# A helical minibinder against a bacterial response regulatory domain

The binder covers a patch where strands and a helix of the target present hydrophobic side chains, bordered by loops rich in arginine. The target is a bacterial response regulatory domain-containing protein, and the binder is an 86-residue minibinder with three helices. All structures and binding outcomes here are predictions, with no affinity measurements behind them.

Target sequence: MNMHTHRKNKPVSILLVEDDDGDAKAVQRAFSAARINNPMIRLTNGARALEYLRQETEAVPPRRYILLVDVNMPLMDGHELVAKLRETPELKRSIVFMLTTSSDRCDIDTAYDNQVAGYILKQTAGRDFLKLMEMLGGFWRLVEVPEIIAKSGHI

Starting binder sequence: NKLLDELDLALFELRVYYVINLEKKPFSEQIIKTLEKYVDHGNKMLKKVEESGDDSEDMKEISKDLKDLIAEVVKDIEESRRALAQ

Backbone model:
């Protein structure tokens, strides 16, 4: 077994919980711009996300993931989803970043009470998304840069 | 191998949370408490690995990585607690 193909080197999946198609596309473009090529799986609402993570669907969730969760979703909003995750023993350590269209300090404070990793404000979005995505990309450099670039700085 | 998957997940969770908070050192009490939950879970998984007797290369490698990470995290927690005590 090659060390580079070892189980611990598999990419981390991004689970995007977002009901709006336009916002989902914007997030994907921000990831691509930051050169984050991790697999992304979109879940269209909190209830579907929870079913998926509890393995109550045909699809099997990835072992390693982070969640990007839109705050404002119908039926089960982002805060409710996080609360449910924290109540579920196998899921209570899941890493969550909240996506919001609001700079409301009350919403931000609530998310910190549920121990989320951070926030992204969609309305001020471009820089905030890219900065957060760059921080995330720097953390899990699971995507190799082309070998020639790493050596010389040429393309 | 379910135990290997659980160990790998424990390493991932601790590493992500630790790295995203590195710029916030010295850590707040809230960050310390959360780090300790991830460290405690990691130590629990390491104990299960020891009890299993599994000495495969994958198990040894991930166990070493998790032990090394825990040592690094604990050092930063101790430094942060000293800063908070001042």
């Amino acid at each position: 077994m090659n060390m580079h193909t070892h189980r611990k080197n598999k990419p981390v999946s991004i689970l995007l919980v977002e009901d709006d198609d336009g916002d989902a596309k914007a997030v994907q473009r921000a990831f691509s711009a930051a050169r984050i090529n991790n697999p992304m799986i979109r879940l269209t609402n909190g209830a579907r996300a929870l079913e998926y993570l509890r393995q109550e669907t045909e699809a099997v969730p990835p072992r390693r993931y982070i969640l990007l969760v839109d705050v404002n979703m119908p039926l089960m909003d982002g805060h409710e989803l996080v609360a449910k995750l924290r109540e579920t023993p196998e899921l209570k350590r899941s890493i969550v970043f909240m996506l919001t269209t609001s700079s409301d300090r009350c919403d931000i404070d609530t998310a910190y009470d549920n121990q989320v990793a951070g926030y992204i404000l969609k309305q001020t979005a471009g820089r905030d998304f890219l900065k957060l995505m760059e921080m995330l990309g720097g953390f899990w450099r699971l995507v190799e840069v082309p070998e020639i670039i790493a050596k010389s700085g040429h393309i | 191998n379910k135990l290997l998957d659980e160990l790998d997940l424990a390493l991932f969770e601790l590493r992500v949370y630790y790295v995203i908070n590195l710029e916030k050192k010295p850590f707040s009490e809230q960050i310390i408490k959360t780090l300790e939950k991830y460290v405690d879970h990691g130590n629990k998984m390491l104990k299960k690995v020891e009890e299993s007797g599994d000495d495969s290369e994958d198990m040894k490698e991930i166990s070493k990585d998790l032990k090394d990470l825990i040592a690094e995290v604990v050092k930063d927690i101790e430094e942060s607690r000293r800063a908070l005590a001042q």

In the starting model, helix 1 of the binder lays F12, V16 and I20 along the hydrophobic patch, while its D5 and D8 form salt bridges with target R63 and R64, respectively. Binder E13, together with Y38 and H41 from helix 2, gathers around target R93. Each design below is made from the best design so far and compared with it.

## The middle of helix 1 and the site around target R93

V19Y puts a large aromatic ring on helix 1 of the binder, where the valine only grazes target F139. Predicted binding is far weaker, and the model cannot settle on a placement for the binder. A light contact need not mean spare room, and the tyrosine may be too bulky to lie between the two surfaces. V19 stays.

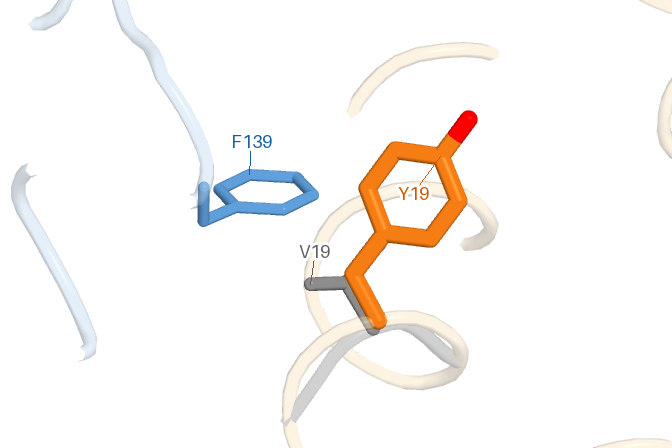
V19Y near target F139, laid onto the earlier design's pose, with the old side chain in gray, the new one in orange and the target in blue. Dashes in these pictures mark polar contacts in a single prediction; the text follows the consensus of the predictions, so the two can differ.

E13A+Y38F alters two binder residues that rest against target R93. E13 forms a salt bridge with its side chain, and Y38 makes a hydrogen bond to its backbone. By the model, this design is much less likely to bind, and no reliable complex emerges. Alanine has no charge and phenylalanine no hydroxyl, so both polar interactions are removed at once. Either loss could be responsible, and neither mutation is kept.

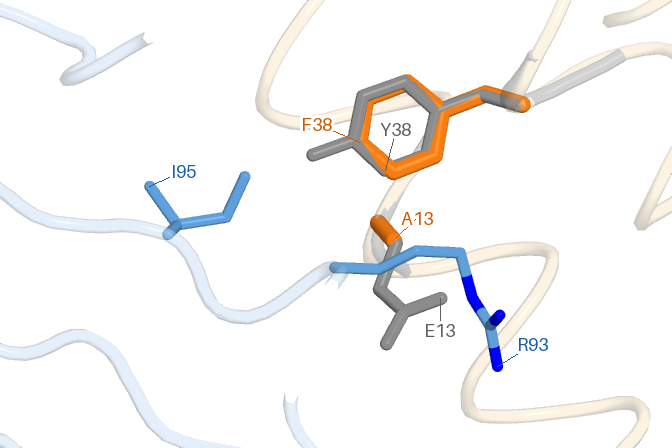
E13A+Y38F laid onto the earlier design's pose, with target R93 and I95.

Y17R exchanges a helix 1 tyrosine, in only light contact with target I95, for a long, positively charged side chain. The mutation is predicted to destabilize the complex severely, leaving the binder's position uncertain, and it is dropped. A plausible reading is that arginine brings charge to a partly hydrophobic spot, close to a target arginine that would repel it.

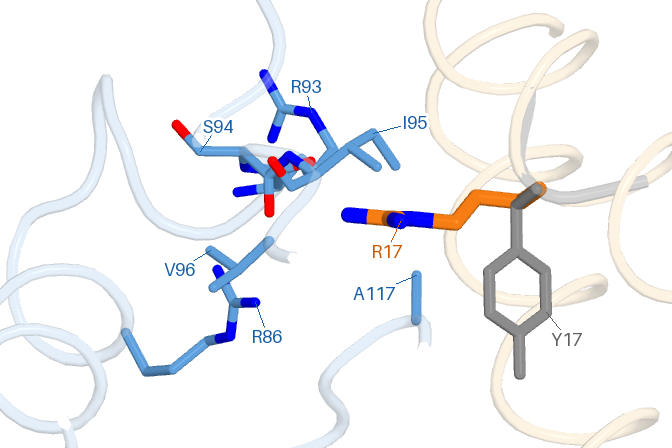
Y17R superposed on the earlier pose, among target R86, R93, I95 and A117.

H41A trims a helix 2 histidine that lies against target R93 and hydrogen-bonds to it. The result is much weaker predicted binding, with no dependable model of the complex. A methyl group can supply neither the hydrogen bond nor the flat surface of the ring, which probably accounts for the loss. The starting sequence is still the best design so far.

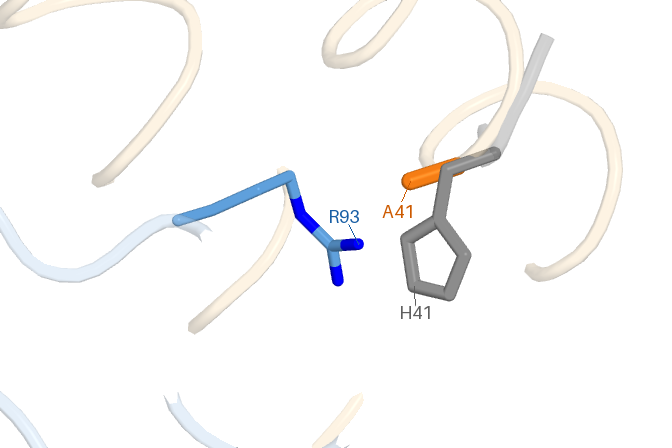
The binder's H41A mutation beside target R93.

K37D reverses a charge one turn away on helix 2, where the lysine has no persistent contact with the target. Predicted binding is stronger, and this becomes the best design so far. The aspartate has no persistent partner in this model either, so direct contacts do not explain the gain. It may be electrostatic, since a negative charge should be more welcome than a positive one near target R93. D37 is carried forward.

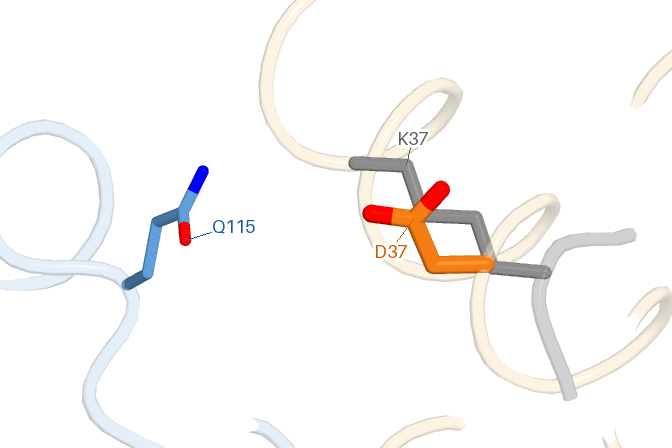
The binder's K37D mutation with target Q115.

## The pocket by target Y65, and the contact with R93

F12Y adds a hydroxyl to the binder's phenylalanine, which in the K37D design nestles among target V12, R64, Y65, I66 and W140. The model finds this design far less likely to bind, and it is set aside. The tyrosine still touches target V12, meets F139 and makes a hydrogen bond to the backbone of Y65, but the packing against R64, Y65, I66 and W140 is gone. Accommodating the hydroxyl seems to shift the ring, and the new hydrogen bond evidently does not repay the lost fit.

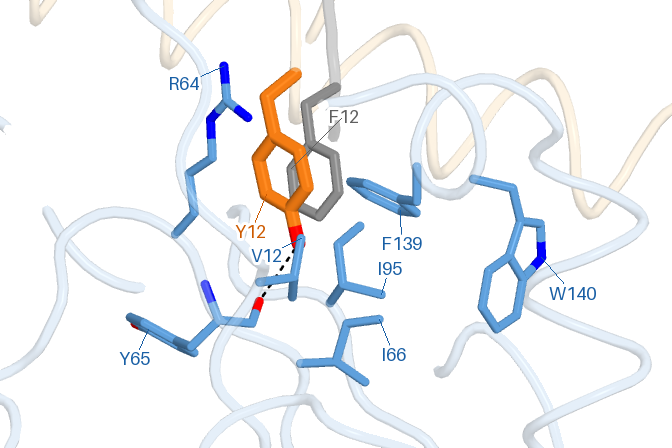
F12Y among target V12, R64, Y65, I66, F139 and W140.

F12H replaces the same phenylalanine, in the same mostly nonpolar pocket, with a smaller and more polar ring. Predicted binding falls sharply, and the binder has no well-defined position. Histidine would fill less of the pocket and bury nitrogens that need hydrogen-bond partners, so a flat ring alone appears to be insufficient.

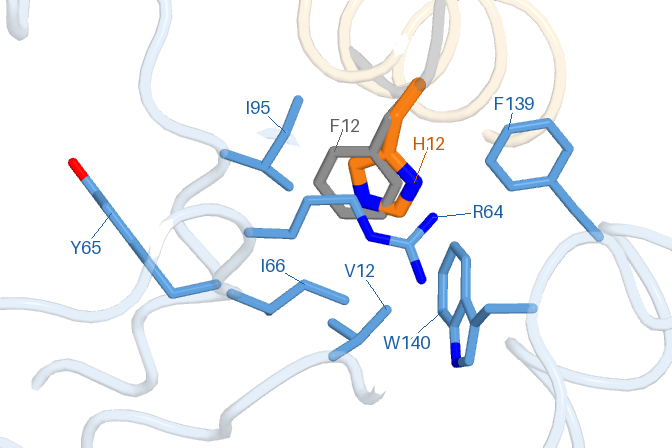
F12H laid onto the earlier pose, surrounded by target V12, R64, Y65, I66 and W140.

H41D places a carboxylate where the binder's histidine leans on target R93 and shares a hydrogen bond with it. This is predicted to destabilize the complex greatly, and the model offers no trustworthy arrangement of the two proteins. An acid beside an arginine could in principle form a salt bridge, but aspartate is short and has no ring. Taken with H41A, the result suggests that the site depends on the reach and shape of histidine, so H41 is retained.

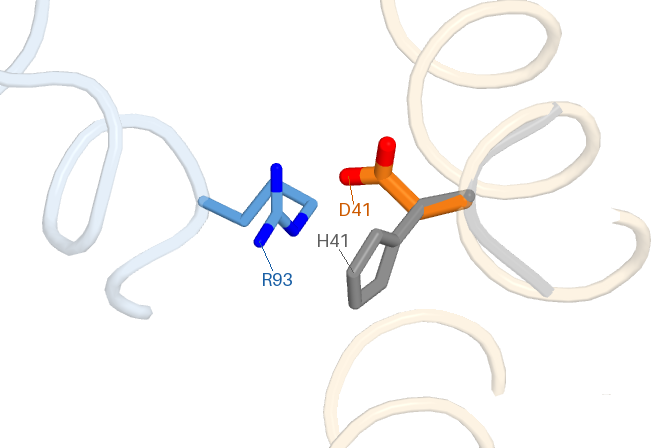
H41D next to target R93, shown on the earlier design's pose.

F12W offers a larger ring system to the pocket where the binder's phenylalanine meets target V12, R64, Y65, I66 and W140. Binding is predicted to be much weaker. With no reliable pose there are no new contacts to inspect, but the simplest inference is that the indole is too large and would hold helix 1 away from the target.

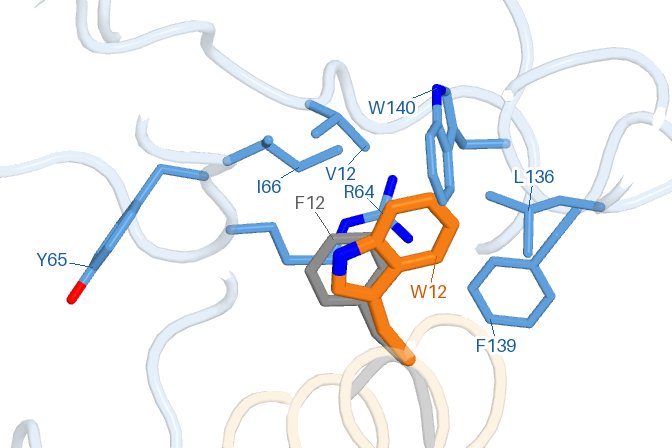
F12W superposed on the earlier pose, with target V12, Y65, I66, L136, F139 and W140.

F12I swaps that phenylalanine, and its ring contacts in the pocket, for a branched aliphatic side chain. This design is also far less likely to bind, by the model, which fails to place it with any certainty. Isoleucine is hydrophobic, but it is shorter and branches close to the backbone, so it probably cannot reach where the ring does. Together, the substitutions point to a pocket that selects for size, flatness and nonpolar character at once. F12 stays.

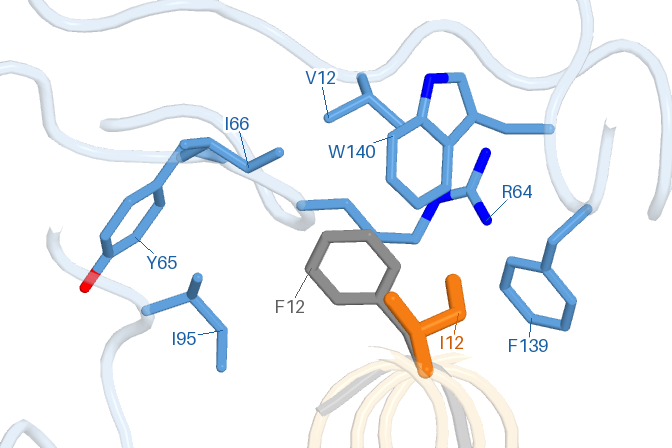
F12I on the earlier design's pose, among target V12, R64, Y65, I66 and W140.

## The hydrophobic floor under helix 1

V16W+K24I enlarges a helix 1 valine that sits against target I95, L136 and W140, and replaces a binder loop lysine that has no lasting contact with the target. Predicted binding is far weaker, and the pair is discarded. The tryptophan keeps the valine's partners and also reaches target I66, F97 and M133, while I24 finds no regular partner. Touching more of the target does not guarantee a better fit, and the indole may wedge the surfaces apart. An effect of K24I on the binder's loop cannot be excluded.

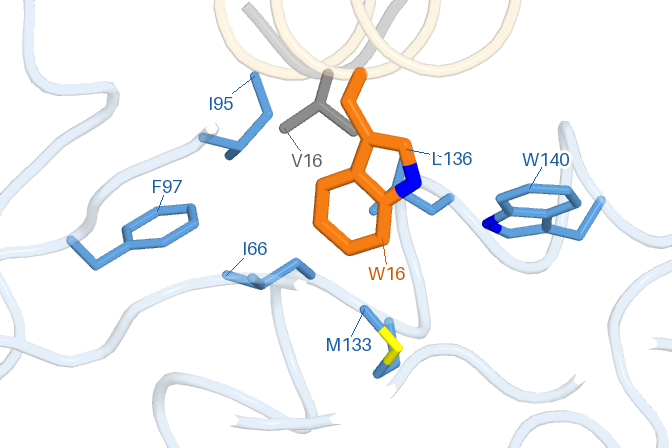
V16W against target I66, I95, F97, M133, L136 and W140.

F12W+I20M changes the binder residues one turn to either side of V16. F12 occupies the pocket by target Y65, and I20 rests on target F97 and A117. The pair is predicted to be strongly destabilizing and yields no convincing complex. F12W alone already causes a large loss, so this says little about methionine at position 20, except that it does not rescue the tryptophan.

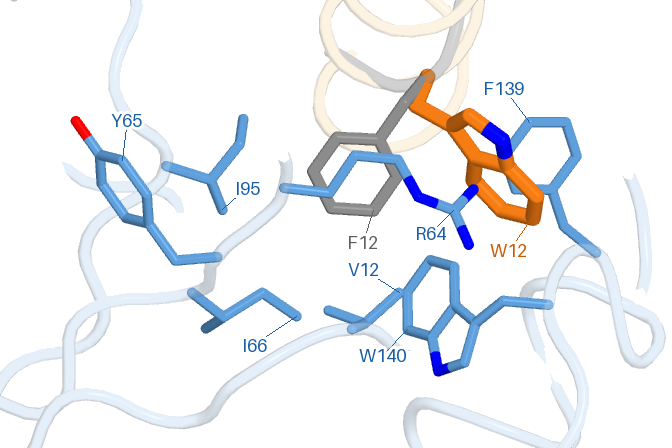
F12W from the F12W+I20M design, laid onto the earlier pose with target V12, R64, Y65, I66 and W140.

V16Q introduces an amide where the binder's valine lies on target I95, L136 and W140. The model makes binding much less likely and cannot dock the binder reliably. Glutamine would presumably give up water to enter a site with little to offer its polar end. Along with the tryptophan design, this suggests that position 16 suits a compact nonpolar residue. The K37D design remains the best so far.

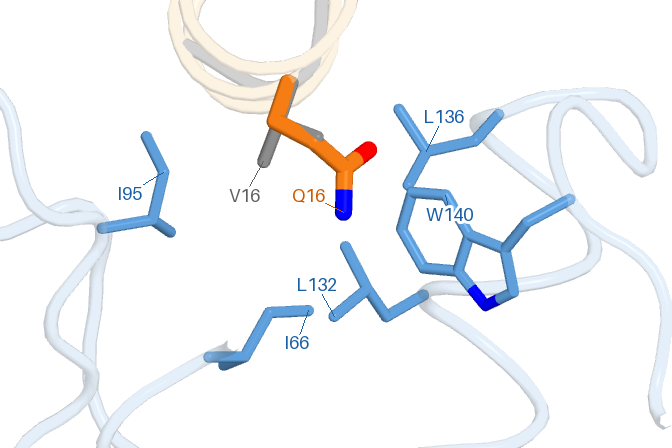
V16Q superposed on the earlier pose, with target I66, I95, L132, L136 and W140.

## The basic rim and the surface around target F97

E13Q+D58E neutralizes the binder glutamate that forms a salt bridge with target R93, and lengthens an acid on helix 3. That aspartate touches target H6 in the starting model but has no stable partner in the best design so far. The pair is predicted to stabilize the complex, and both mutations are carried forward.

Q13 now hydrogen-bonds to the backbone of target R93 and lies against R93 and I95, while E58 reaches target R7. Binder D37 also gains a salt bridge with R93. One interpretation is that D37 takes over the charge pairing while the glutamine amide, which can donate a hydrogen bond, engages the backbone. This comparison cannot divide the credit between the mutations, but it shows that position 13 need not be charged in this background.

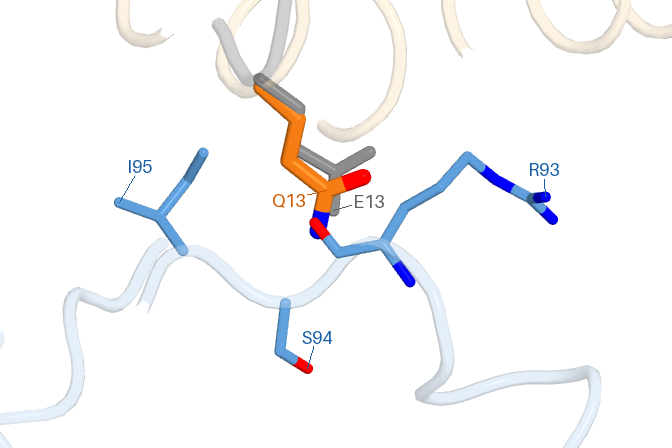
E13Q beside target R93, S94 and I95.

L4F puts an aromatic ring near the start of helix 1, where the leucine leans against target R7. Predicted binding is about the same. The phenylalanine meets the same arginine, which suggests that either nonpolar side chain can cover it at this edge of the interface. L4 is kept.

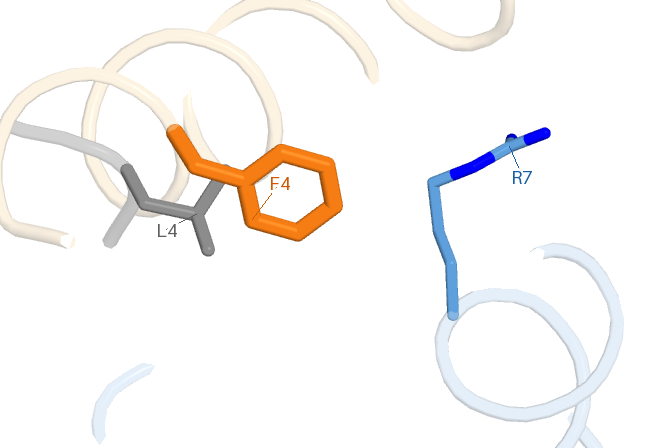
The binder's L4F mutation alongside target R7.

E58G removes the helix 3 side chain that lies against target R7. By the model, the design is about as likely to bind as before, so the best design so far keeps E58. Glycine makes no lasting contact with the target. Elsewhere, binder Y17 picks up target A117, and binder I20 trades target M135 for F97. The glutamate's contact therefore looks dispensable. That hints that E13Q matters more in the earlier pair, although a benefit from simply losing D58 remains possible.

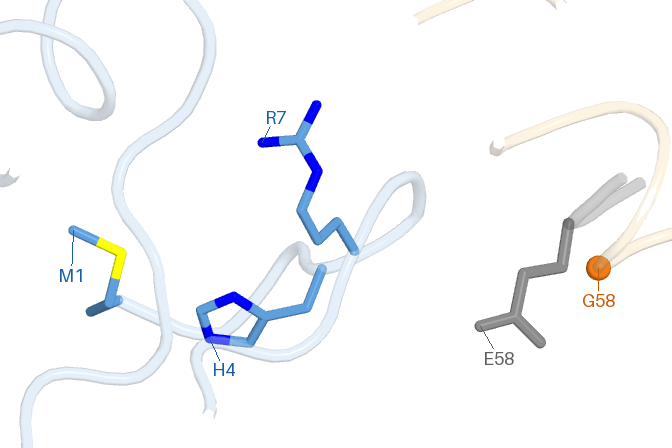
E58G near target M1, H4 and R7.

I20A shrinks a residue near the end of helix 1, where the isoleucine currently touches target A117 and M135. The model predicts stronger binding, making this the best design so far. The alanine sits on target F97, and several binder neighbours gain contacts: R15 with target L136, Y17 with A117, and N21 through a hydrogen bond to the backbone of A117. Isoleucine may have been propping up this end of the helix, with the smaller side chain letting it settle closer.

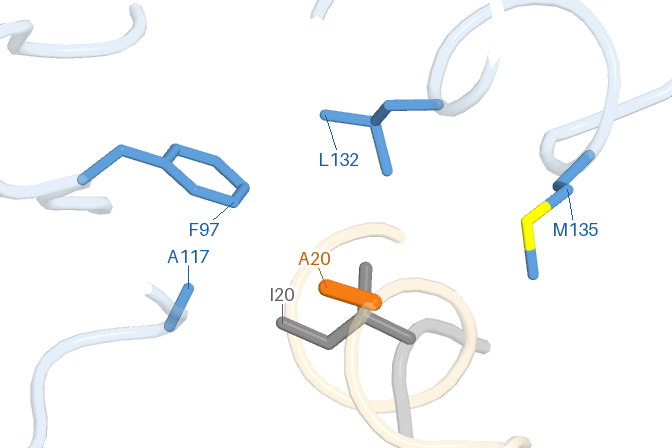
I20A among target F97, A117, L132 and M135.

D5E adds a methylene to a helix 1 aspartate that forms salt bridges with target R7 and R63 and also lies against R63. The predicted stability of the complex is essentially unchanged. The glutamate keeps its interactions with R63 but loses the bridge to R7. Binder F12 and R15 gain contact with target W140, while binder L4 leaves target R7 and binder E61 loses a salt bridge with target K8. These shifts may roughly cancel, and D5 is retained.

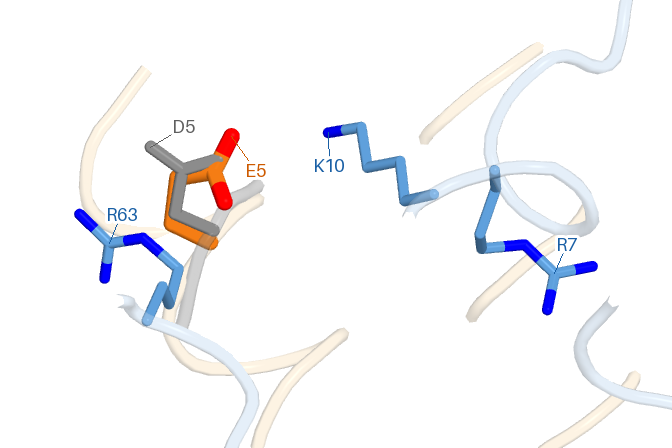
D5E with target R7, K10 and R63.

## The interface as a whole

The best design overall is E13Q+I20A+K37D+D58E, and its predicted binding is far stronger than that of the starting design.

Final binder sequence: NKLLDELDLALFQLRVYYVANLEKKPFSEQIIKTLEDYVDHGNKMLKKVEESGDDSEEMKEISKDLKDLIAEVVKDIEESRRALAQ

The model places this binder with confidence. Helix 1 runs from target R7, R63 and R64 across the hydrophobic floor to A117, and E23 in the following loop pairs with target K131. Helix 2 holds target R93 and touches Q115 through T34. On helix 3, E58 forms a salt bridge with target R7, and E61 and D65 pair with target K8.

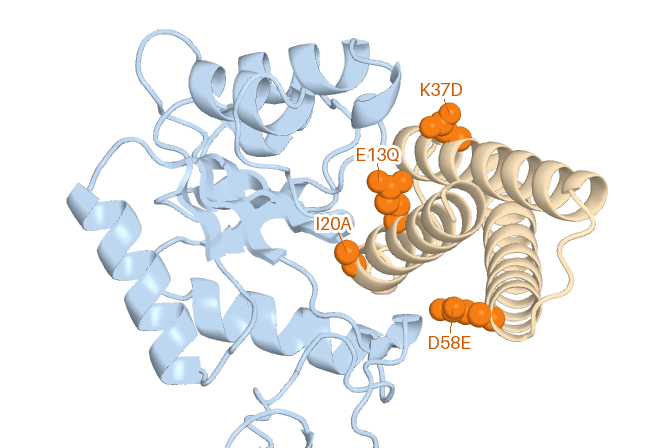
The whole final complex, with the target in pale blue, the binder in pale orange and the side chains that differ from the start as orange spheres.

The predictions favor a closely fitted nonpolar face on helix 1 of the binder: phenylalanine at 12 for the pocket by target V12, Y65 and I66, a compact valine at 16, and alanine at 20 over target F97. They also prefer valine to tyrosine at 19, and tyrosine to arginine at 17. Around target R93 they favor histidine at 41 and aspartate at 37, with glutamine at 13 and tyrosine at 38 bonding to the target backbone, although those last two positions are only ever changed alongside another.

At the basic rim, acidic binder residues complement the target's arginines and lysine, and positions 4, 5 and 58 tolerate the substitutions tried. The changes to avoid, by the model, are added bulk or polarity in the middle of the hydrophobic face, replacement of F12 even by a close relative, and loss of the histidine beside target R93.